# Mutational analysis of an antibody Fv designed against KhpA

A glutamate midway along a strikingly acidic strand marked the site on the target, the RNA-binding protein KhpA from Actinomycetota. It lay in a row of glutamates, with a hydrophobic patch alongside.

Target sequence: MSEDENISHAEELLVYLITQIVDDKDSVEIEIEESDTKLSMVARVANDDMGRVIGKRGRVANSIRDLVRAAAHKDGIEVEVDFDG

Starting Fv: VH: QVQLVESGGGVVRPGRSLRLSCAASGFTFSRYSMNWVRQAPGKGLEWVAYIFRDGSDKYYRDSVKGRFTISRDDSKNTLYLQMNSLRTEDTAVYYCARLGKKRSPNIIRPNGLDVWGLGTTVTVSS VL: DIVMTQSPLSLSVTPGEPASISCRSSQSLVSRRGYNKLDWYLQKPGHSPQLLIYLASNRASGVPDRFSGSGSGTEYTLKISRVEAEDVGVYYCMQSVRDSPTFGQGTKLEIK

The two are predicted to dock like this:
Amino acid sequence: MSEDENISHAEELLVYLITQIVDDKDSVEIEIEESDTKLSMVARVANDDMGRVIGKRGRVANSIRDLVRAAAHKDGIEVEVDFDG
Amino acid sequence: QVQLVESGGGVVRPGRSLRLSCAASGFTFSRYSMNWVRQAPGKGLEWVAYIFRDGSDKYYRDSVKGRFTISRDDSKNTLYLQMNSLRTEDTAVYYCARLGKKRSPNIIRPNGLDVWGLGTTVTVSS
Amino acid sequence: DIVMTQSPLSLSVTPGEPASISCRSSQSLVSRRGYNKLDWYLQKPGHSPQLLIYLASNRASGVPDRFSGSGSGTEYTLKISRVEAEDVGVYYCMQSVRDSPTFGQGTKLEIK
Repeated sequence: MSEDENISHAEELLVYLITQIVDDKDSVEIEIEESDTKLSMVARVANDDMGRVIGKRGRVANSIRDLVRAAAHKDGIEVEVDFDG
Repeated sequence: QVQLVESGGGVVRPGRSLRLSCAASGFTFSRYSMNWVRQAPGKGLEWVAYIFRDGSDKYYRDSVKGRFTISRDDSKNTLYLQMNSLRTEDTAVYYCARLGKKRSPNIIRPNGLDVWGLGTTVTVSS
Repeated sequence: DIVMTQSPLSLSVTPGEPASISCRSSQSLVSRRGYNKLDWYLQKPGHSPQLLIYLASNRASGVPDRFSGSGSGTEYTLKISRVEAEDVGVYYCMQSVRDSPTFGQGTKLEIK
């Protein structure tokens, strides 16, 4: 159910993954901008949480990107996920 | 206070170039997508160009594609519009405008052109 | 391009009376995320435009509650419950559902 919905699975998954990883859920900001062909998402977290979200050599961040892209595939949407600290 | 101030307008002949600048203050410029909107004398508003907050994506109205280039320099908090091959129909007041943001739990989305400059006048005539 | 058609193009209102401005689009303004990507702007005489309503129905900061927006899909309405002298100017709707936003032609509001 959602009036006028064209809900992207990508947004829901990104918010879920980050809020499950961080200590400070209230500081999580997912900034979204749409274009005709892609969904741009920038994640910001508390300074003390950034290392946990990025992971050693970026491994956690890259896994998040991969999962979110997979979720977006169903909707035919290209997504870009960036982490900004 | 949040402010946008345009400059660089003037009177030029068709075929010439002008570069408009928009100086931003009172907010973190690099966090915002920006637009140029113009208004011909006695006419309505017309969107011209858009640049994404990190400079990666740019969009133009069809009538200016290939002639106008939008750009930004975040170190100077300045938005630019390079206007080449100017035509008489480009005569207008040019506004820079910030794409605003709406906050909800964890999500921030665009919410309209919430800050506008005062405009700079471009006149293209023989 | 999405064509935005405003009606009426001009109206004259007695102070204290309501006003209503409509905006119709040639295509749906509903984004893939389900939002109505329609904004309303007011340009007072001699001034830059100012944002009134975003996402069809949300008032921008500092906008009095006598302004309200409604609508979905291809038809949208801006209402002013009690017009005041400061409301004089030209009202524009704008779609941002596409990468190339377009404005309506404008509606001039005057005080009778």

All structures were computed, and effects on binding were judged from a model's assessment of the interface rather than measured. Numbering is sequential along each chain; antibody residues are marked VH or VL, and unmarked residues belong to the target.

In the starting model, that glutamate, Glu31, formed salt bridges with VH Arg53 and VH Lys101. CDR-H3 paired with the backbone of Ile30 and Ile32, while VL met the loop around Asp36 and the helix bearing Glu11. Each variant was made from the template, the best design up to that point.

## VH L99K

VH Leu99 in CDR-H3 only grazed Glu33. Predicted affinity decreased when it became lysine. The new side chain found no lasting partner, suggesting that its charge was poorly placed despite the acidic surroundings.

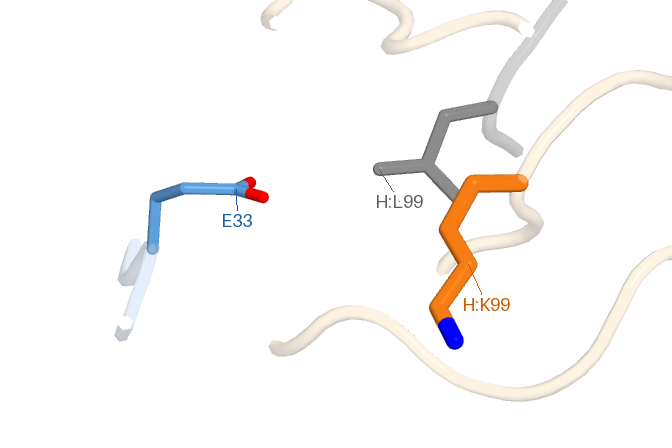
VH L99K near Glu33, with the old side chain gray, the new one orange and the target blue. These views use one predicted model apiece and draw its polar contacts as dashes; the text goes by what most predictions agree on, which may be fewer bonds.

## VH N106Y and I107Y, VL S31R and R32M

VH Asn106 hydrogen-bonded to the backbone of Lys25, Val28 and Ile30, and VH Ile107 rested against Val15, Ile30 and Ile32. VL Ser31 brushed Glu34, while VL Arg32 bonded to the backbone of Ser35 and Asp36. The variant greatly underperformed in silico. No reliable complex emerged; the tyrosines may have crowded the strand edge, although no mutation was isolated.

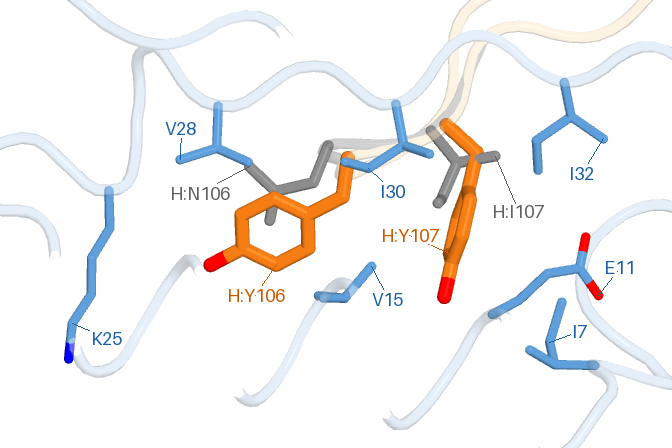
VH N106Y and I107Y beside Val15, Ile30 and Ile32.

## VH R103N and P110Y, VL V30S and D99Y

VH Arg103 formed a salt bridge with Glu29, VH Pro110 lay against Glu33, and VL Asp99 engaged Ser35 and Asp36. VL Val30 had no stable contact. Replacing all four was predicted to be very harmful. The binding mode became uncertain, leaving the cause unresolved.

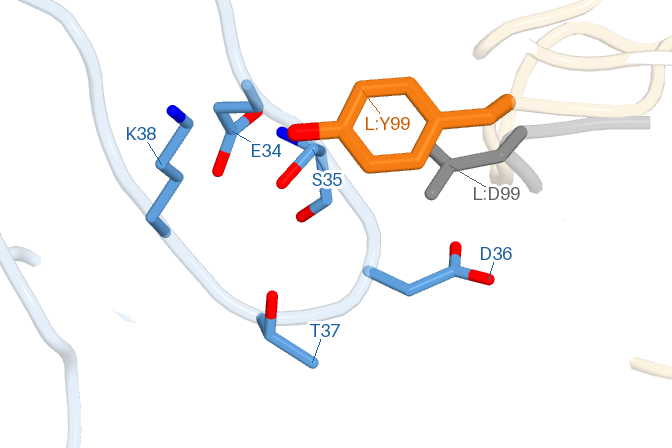
VL D99Y near Ser35 and Asp36, with the variant superimposed on the template's pose.

## VH L99Y and R103D

These mutations replaced the leucine near Glu33 and the arginine paired with Glu29. They were computed to be strongly unfavorable, and the Fv could not be placed with confidence. Repulsion between the aspartate and Glu29 was plausible, as was crowding by the tyrosine.

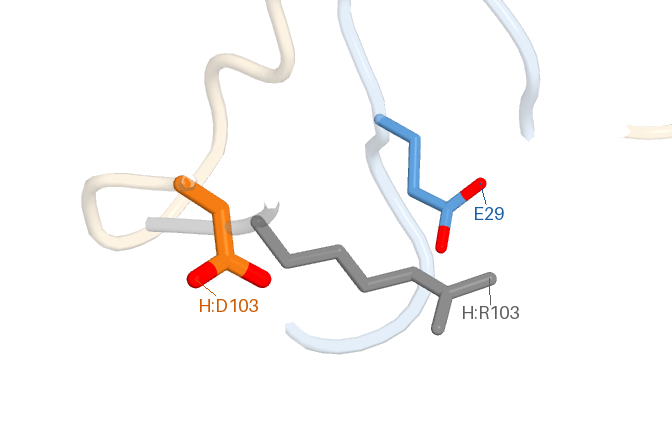
VH R103D beside Glu29.

## VH I107V, VL R32P

VH Ile107 spanned Val15, Ile30 and Ile32, and VL Arg32 held the backbone of Ser35 and Asp36. The pair was predicted to diminish binding. Valine reached only Ile32, and proline lay against Ile77. Lost packing and hydrogen bonds probably outweighed a new salt bridge between VL Arg33 and Glu34.

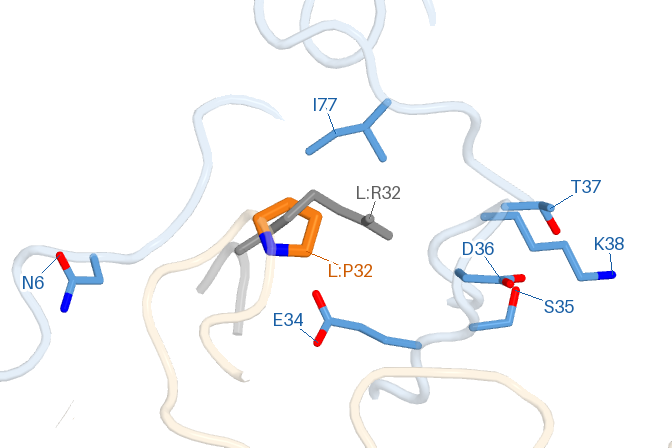
VL R32P near Ser35, Asp36 and Ile77.

## VH R103K, VL Y35F

VH Arg103 paired with Glu29, whereas VL Tyr35 had no persistent contact. Predicted affinity increased, and this variant became the template. Lysine preserved the salt bridge, and phenylalanine lightly touched Glu34. Either cation apparently suited Glu29, but the contacts did not explain the gain.

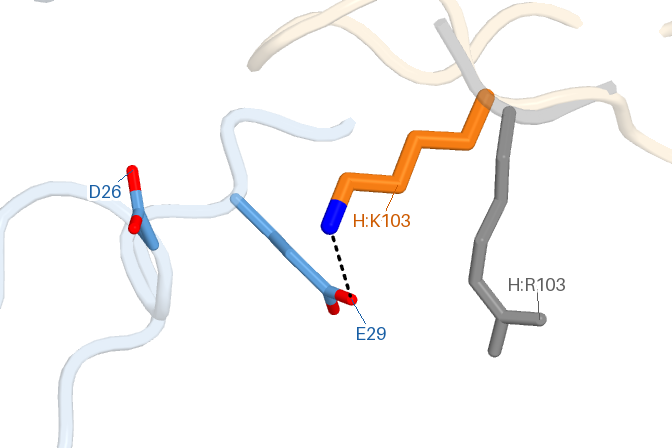
VH R103K near Asp26 and Glu29.

## VH L99G, VL R32N

VH Leu99 skimmed Glu33, and VL Arg32 bonded to the backbone of Ser35 and Asp36. Mutating both caused a large decrease in predicted affinity. Neither replacement maintained a target contact. Asparagine was probably too short to reach the loop, and glycine may have removed support from the base of CDR-H3.

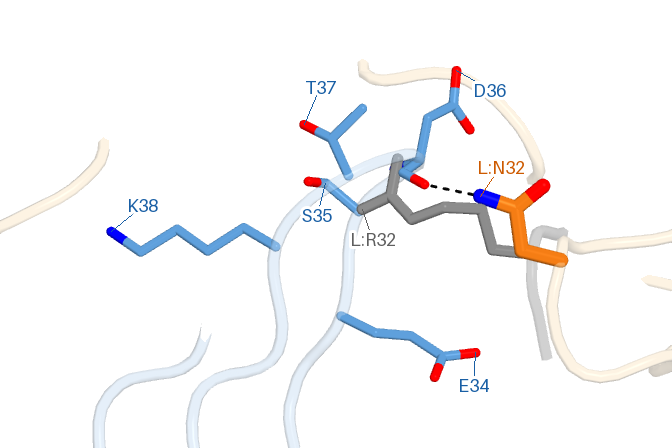
VL R32N beside Ser35 and Asp36.

## VH F52K, R53W, K102E and S104T

In CDR-H2, VH Phe52 rested on Glu33, and VH Arg53 bridged Glu31 and Glu33 while lying close to Arg44. VH Lys102 and VH Ser104 lacked stable contacts. The variant outperformed the template in silico and replaced it.

VH Lys52 hydrogen-bonded to Ser40, albeit near the like-charged Lys38, and VH Trp53 covered Val42. Elsewhere, VH Arg31 gained packing against Arg44, while VH Pro110 lost its packing with Glu33. Hydrophobic contact and relief of repulsion from Arg44 may have repaid the lost salt bridges, but the four contributions were not separated.

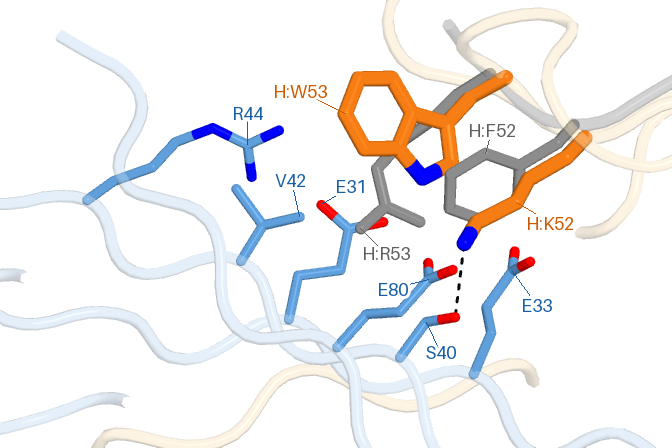
VH R53W and F52K near Glu33, Ser40, Val42 and Arg44.

## VH P105G

VH Pro105, just before the strand-pairing segment of CDR-H3, made no sustained contact. Glycine was predicted to boost binding and was carried forward. It made no lasting contact either, although VL Arg33 gained packing with Ile7 and hydrogen bonds to the Lys25 and Ser35 backbone disappeared. Greater backbone freedom may have let the loop settle more comfortably.

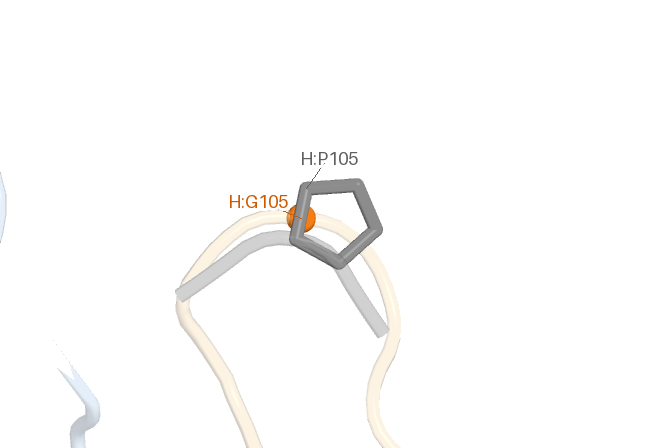
VH P105G, with no target residue close enough to be drawn.

## VH S33H and I108R, VL R32Y and R33I

VH Ser33 hydrogen-bonded to Glu33, and VH Ile108 lay across Glu29 and Glu31. VL Arg32 bonded to the Asp36 backbone, while VL Arg33 combined packing with salt bridges to Glu11 and Asp75. Together, the mutations were computed to be unfavorable.

VH Arg108 kept the strand pairing and added a salt bridge to Glu29, and VL Tyr32 packed broadly along the Asp36 loop. However, VH His33 lost the hydrogen bond, VL Ile33 lost the salt bridges, and CDR-H2 released Lys38, Ser40 and Val42. These losses presumably exceeded the gains.

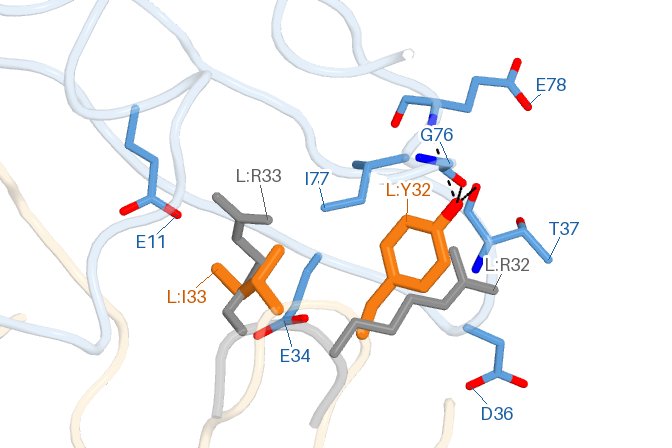
VL R33I and R32Y near Glu11, Glu34, Asp36 and Ile77.

## VH W53R and P110V, VL R33M and F35N

VH Trp53 covered Val42, and VL Arg33 paired with Glu11 and Asp75. VH Pro110 only brushed Ile32 and Glu33, as VL Phe35 did Ser2. The combination underperformed in silico. Valine added a backbone hydrogen bond with Ile32, asparagine bonded to Glu34, and methionine packed without salt bridges. The restored VH Arg53 paired with Glu33 but abandoned Val42 and again approached Arg44, one possible source of the decline.

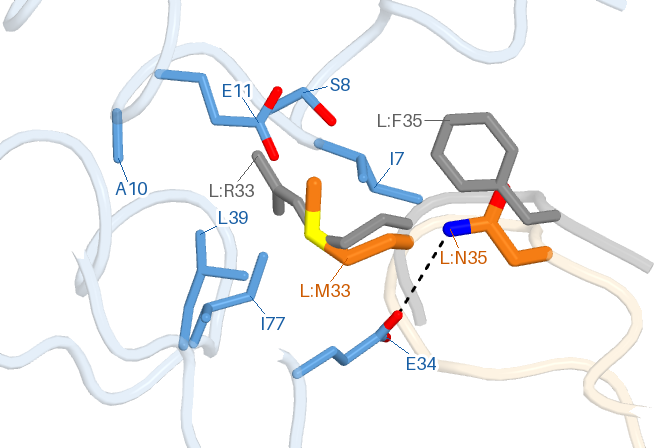
VL R33M and F35N near Ile7, Glu11, Glu34 and Leu39.

## VH N106G

VH Asn106 touched Val15 and hydrogen-bonded to the backbone of Val28 and Ile30. Removing its side chain was predicted to be harmful. Only the main-chain bond with Ile30 survived, and VH Ile107 also lost Val15, suggesting that asparagine helped seat the loop against the helix.

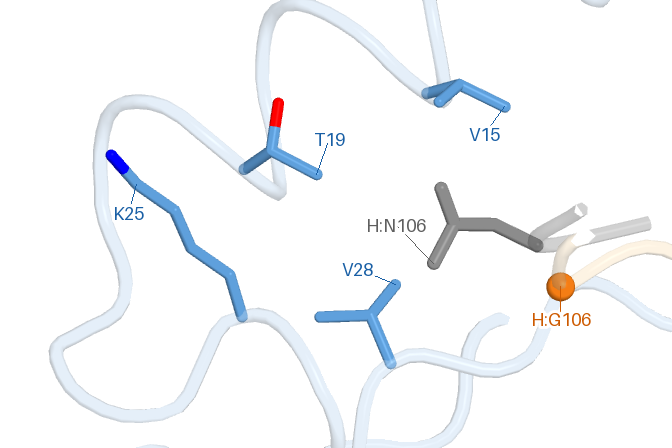
VH N106G beside Val15, Thr19, Lys25 and Val28.

## VH D57G

VH Asp57 in CDR-H2 formed a salt bridge with Lys38. Glycine was predicted to be harmless but offered no clear benefit, so the template was kept. The bridge vanished, while VL Arg33 gained packing with Ser8 and Glu11; the ion pair was probably either weak or compensated.

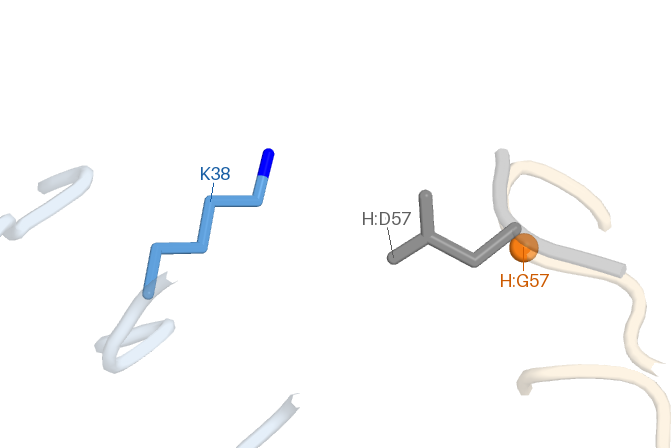
VH D57G beside Lys38.

## VL R33M

VL Arg33 in CDR-L1 nestled among Ile7, Glu34, Leu39 and Ile77 and paired with Glu11 and Asp75. Methionine left predicted affinity essentially unchanged and was not adopted. It packed against Ser8, Glu11, Glu34 and Leu39 and retained the backbone hydrogen bond to Glu34. A long, flexible side chain thus appeared sufficient without the charge.

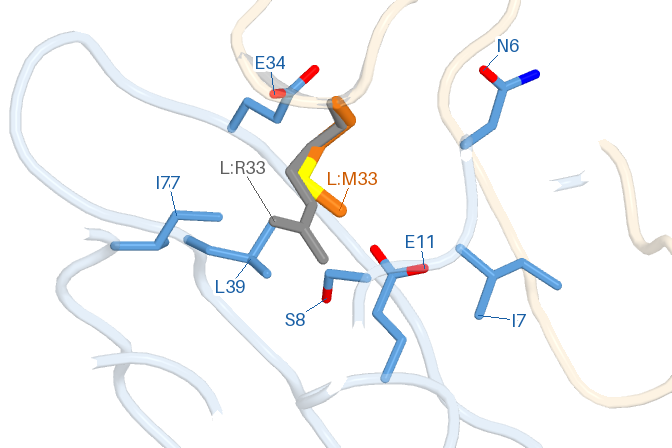
VL R33M among Ser8, Glu11, Glu34 and Leu39.

## VH K101P

VH Lys101 lay along Glu31 and formed a salt bridge with it. Proline was predicted to diminish binding sharply. It made no stable contact, and a salt bridge gained between VH Arg31 and Glu29 did not compensate. Both the lost charge and the constrained CDR-H3 backbone may have contributed.

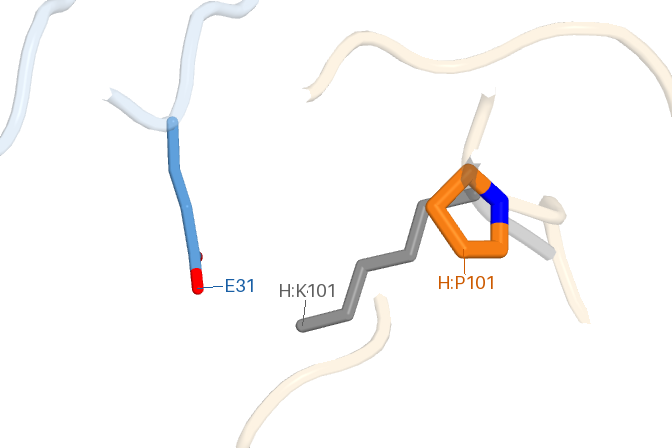
VH K101P beside Glu31.

## The resulting design and the preferences of the site

The best design carried VH F52K, R53W, K102E, R103K, S104T and P105G with VL Y35F. It far outperformed the starting Fv in silico, and its interface was modelled with confidence.

Final Fv: VH: QVQLVESGGGVVRPGRSLRLSCAASGFTFSRYSMNWVRQAPGKGLEWVAYIKWDGSDKYYRDSVKGRFTISRDDSKNTLYLQMNSLRTEDTAVYYCARLGKEKTGNIIRPNGLDVWGLGTTVTVSS VL: DIVMTQSPLSLSVTPGEPASISCRSSQSLVSRRGFNKLDWYLQKPGHSPQLLIYLASNRASGVPDRFSGSGSGTEYTLKISRVEAEDVGVYYCMQSVRDSPTFGQGTKLEIK

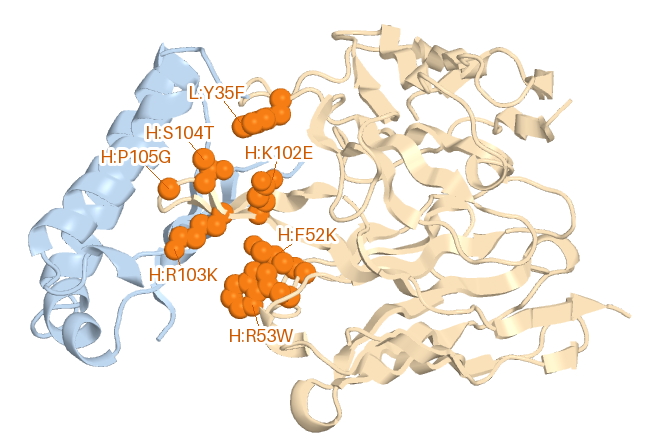
The final complex, with the target pale blue, the Fv pale orange and the mutated side chains as orange spheres.

The predictions favored a CDR-H3 that paired with the backbone of Ile30 and Ile32 through VH Asn106 and VH Ile108, set VH Ile107 against Val15 and Ile32, and offered lysines at VH 101 and 103 to Glu31 and Glu29. Glycine was preferred to proline at VH 105. Evidence from combined mutations also pointed to tryptophan at VH 53 over Val42, a small hydrogen-bonding residue at VH 33, and arginine at VL 32 to reach the Asp36 backbone.

Charge was dispensable at VH 57, and at VL 33 when packing was preserved. The predictions argued against proline at VH 101, glycine at VH 106 and, less directly, tyrosines at VH 106 and 107. Every variant replacing VH Leu99 also underperformed in silico, including the lysine: even on this acidic surface, added positive charge was not enough by itself.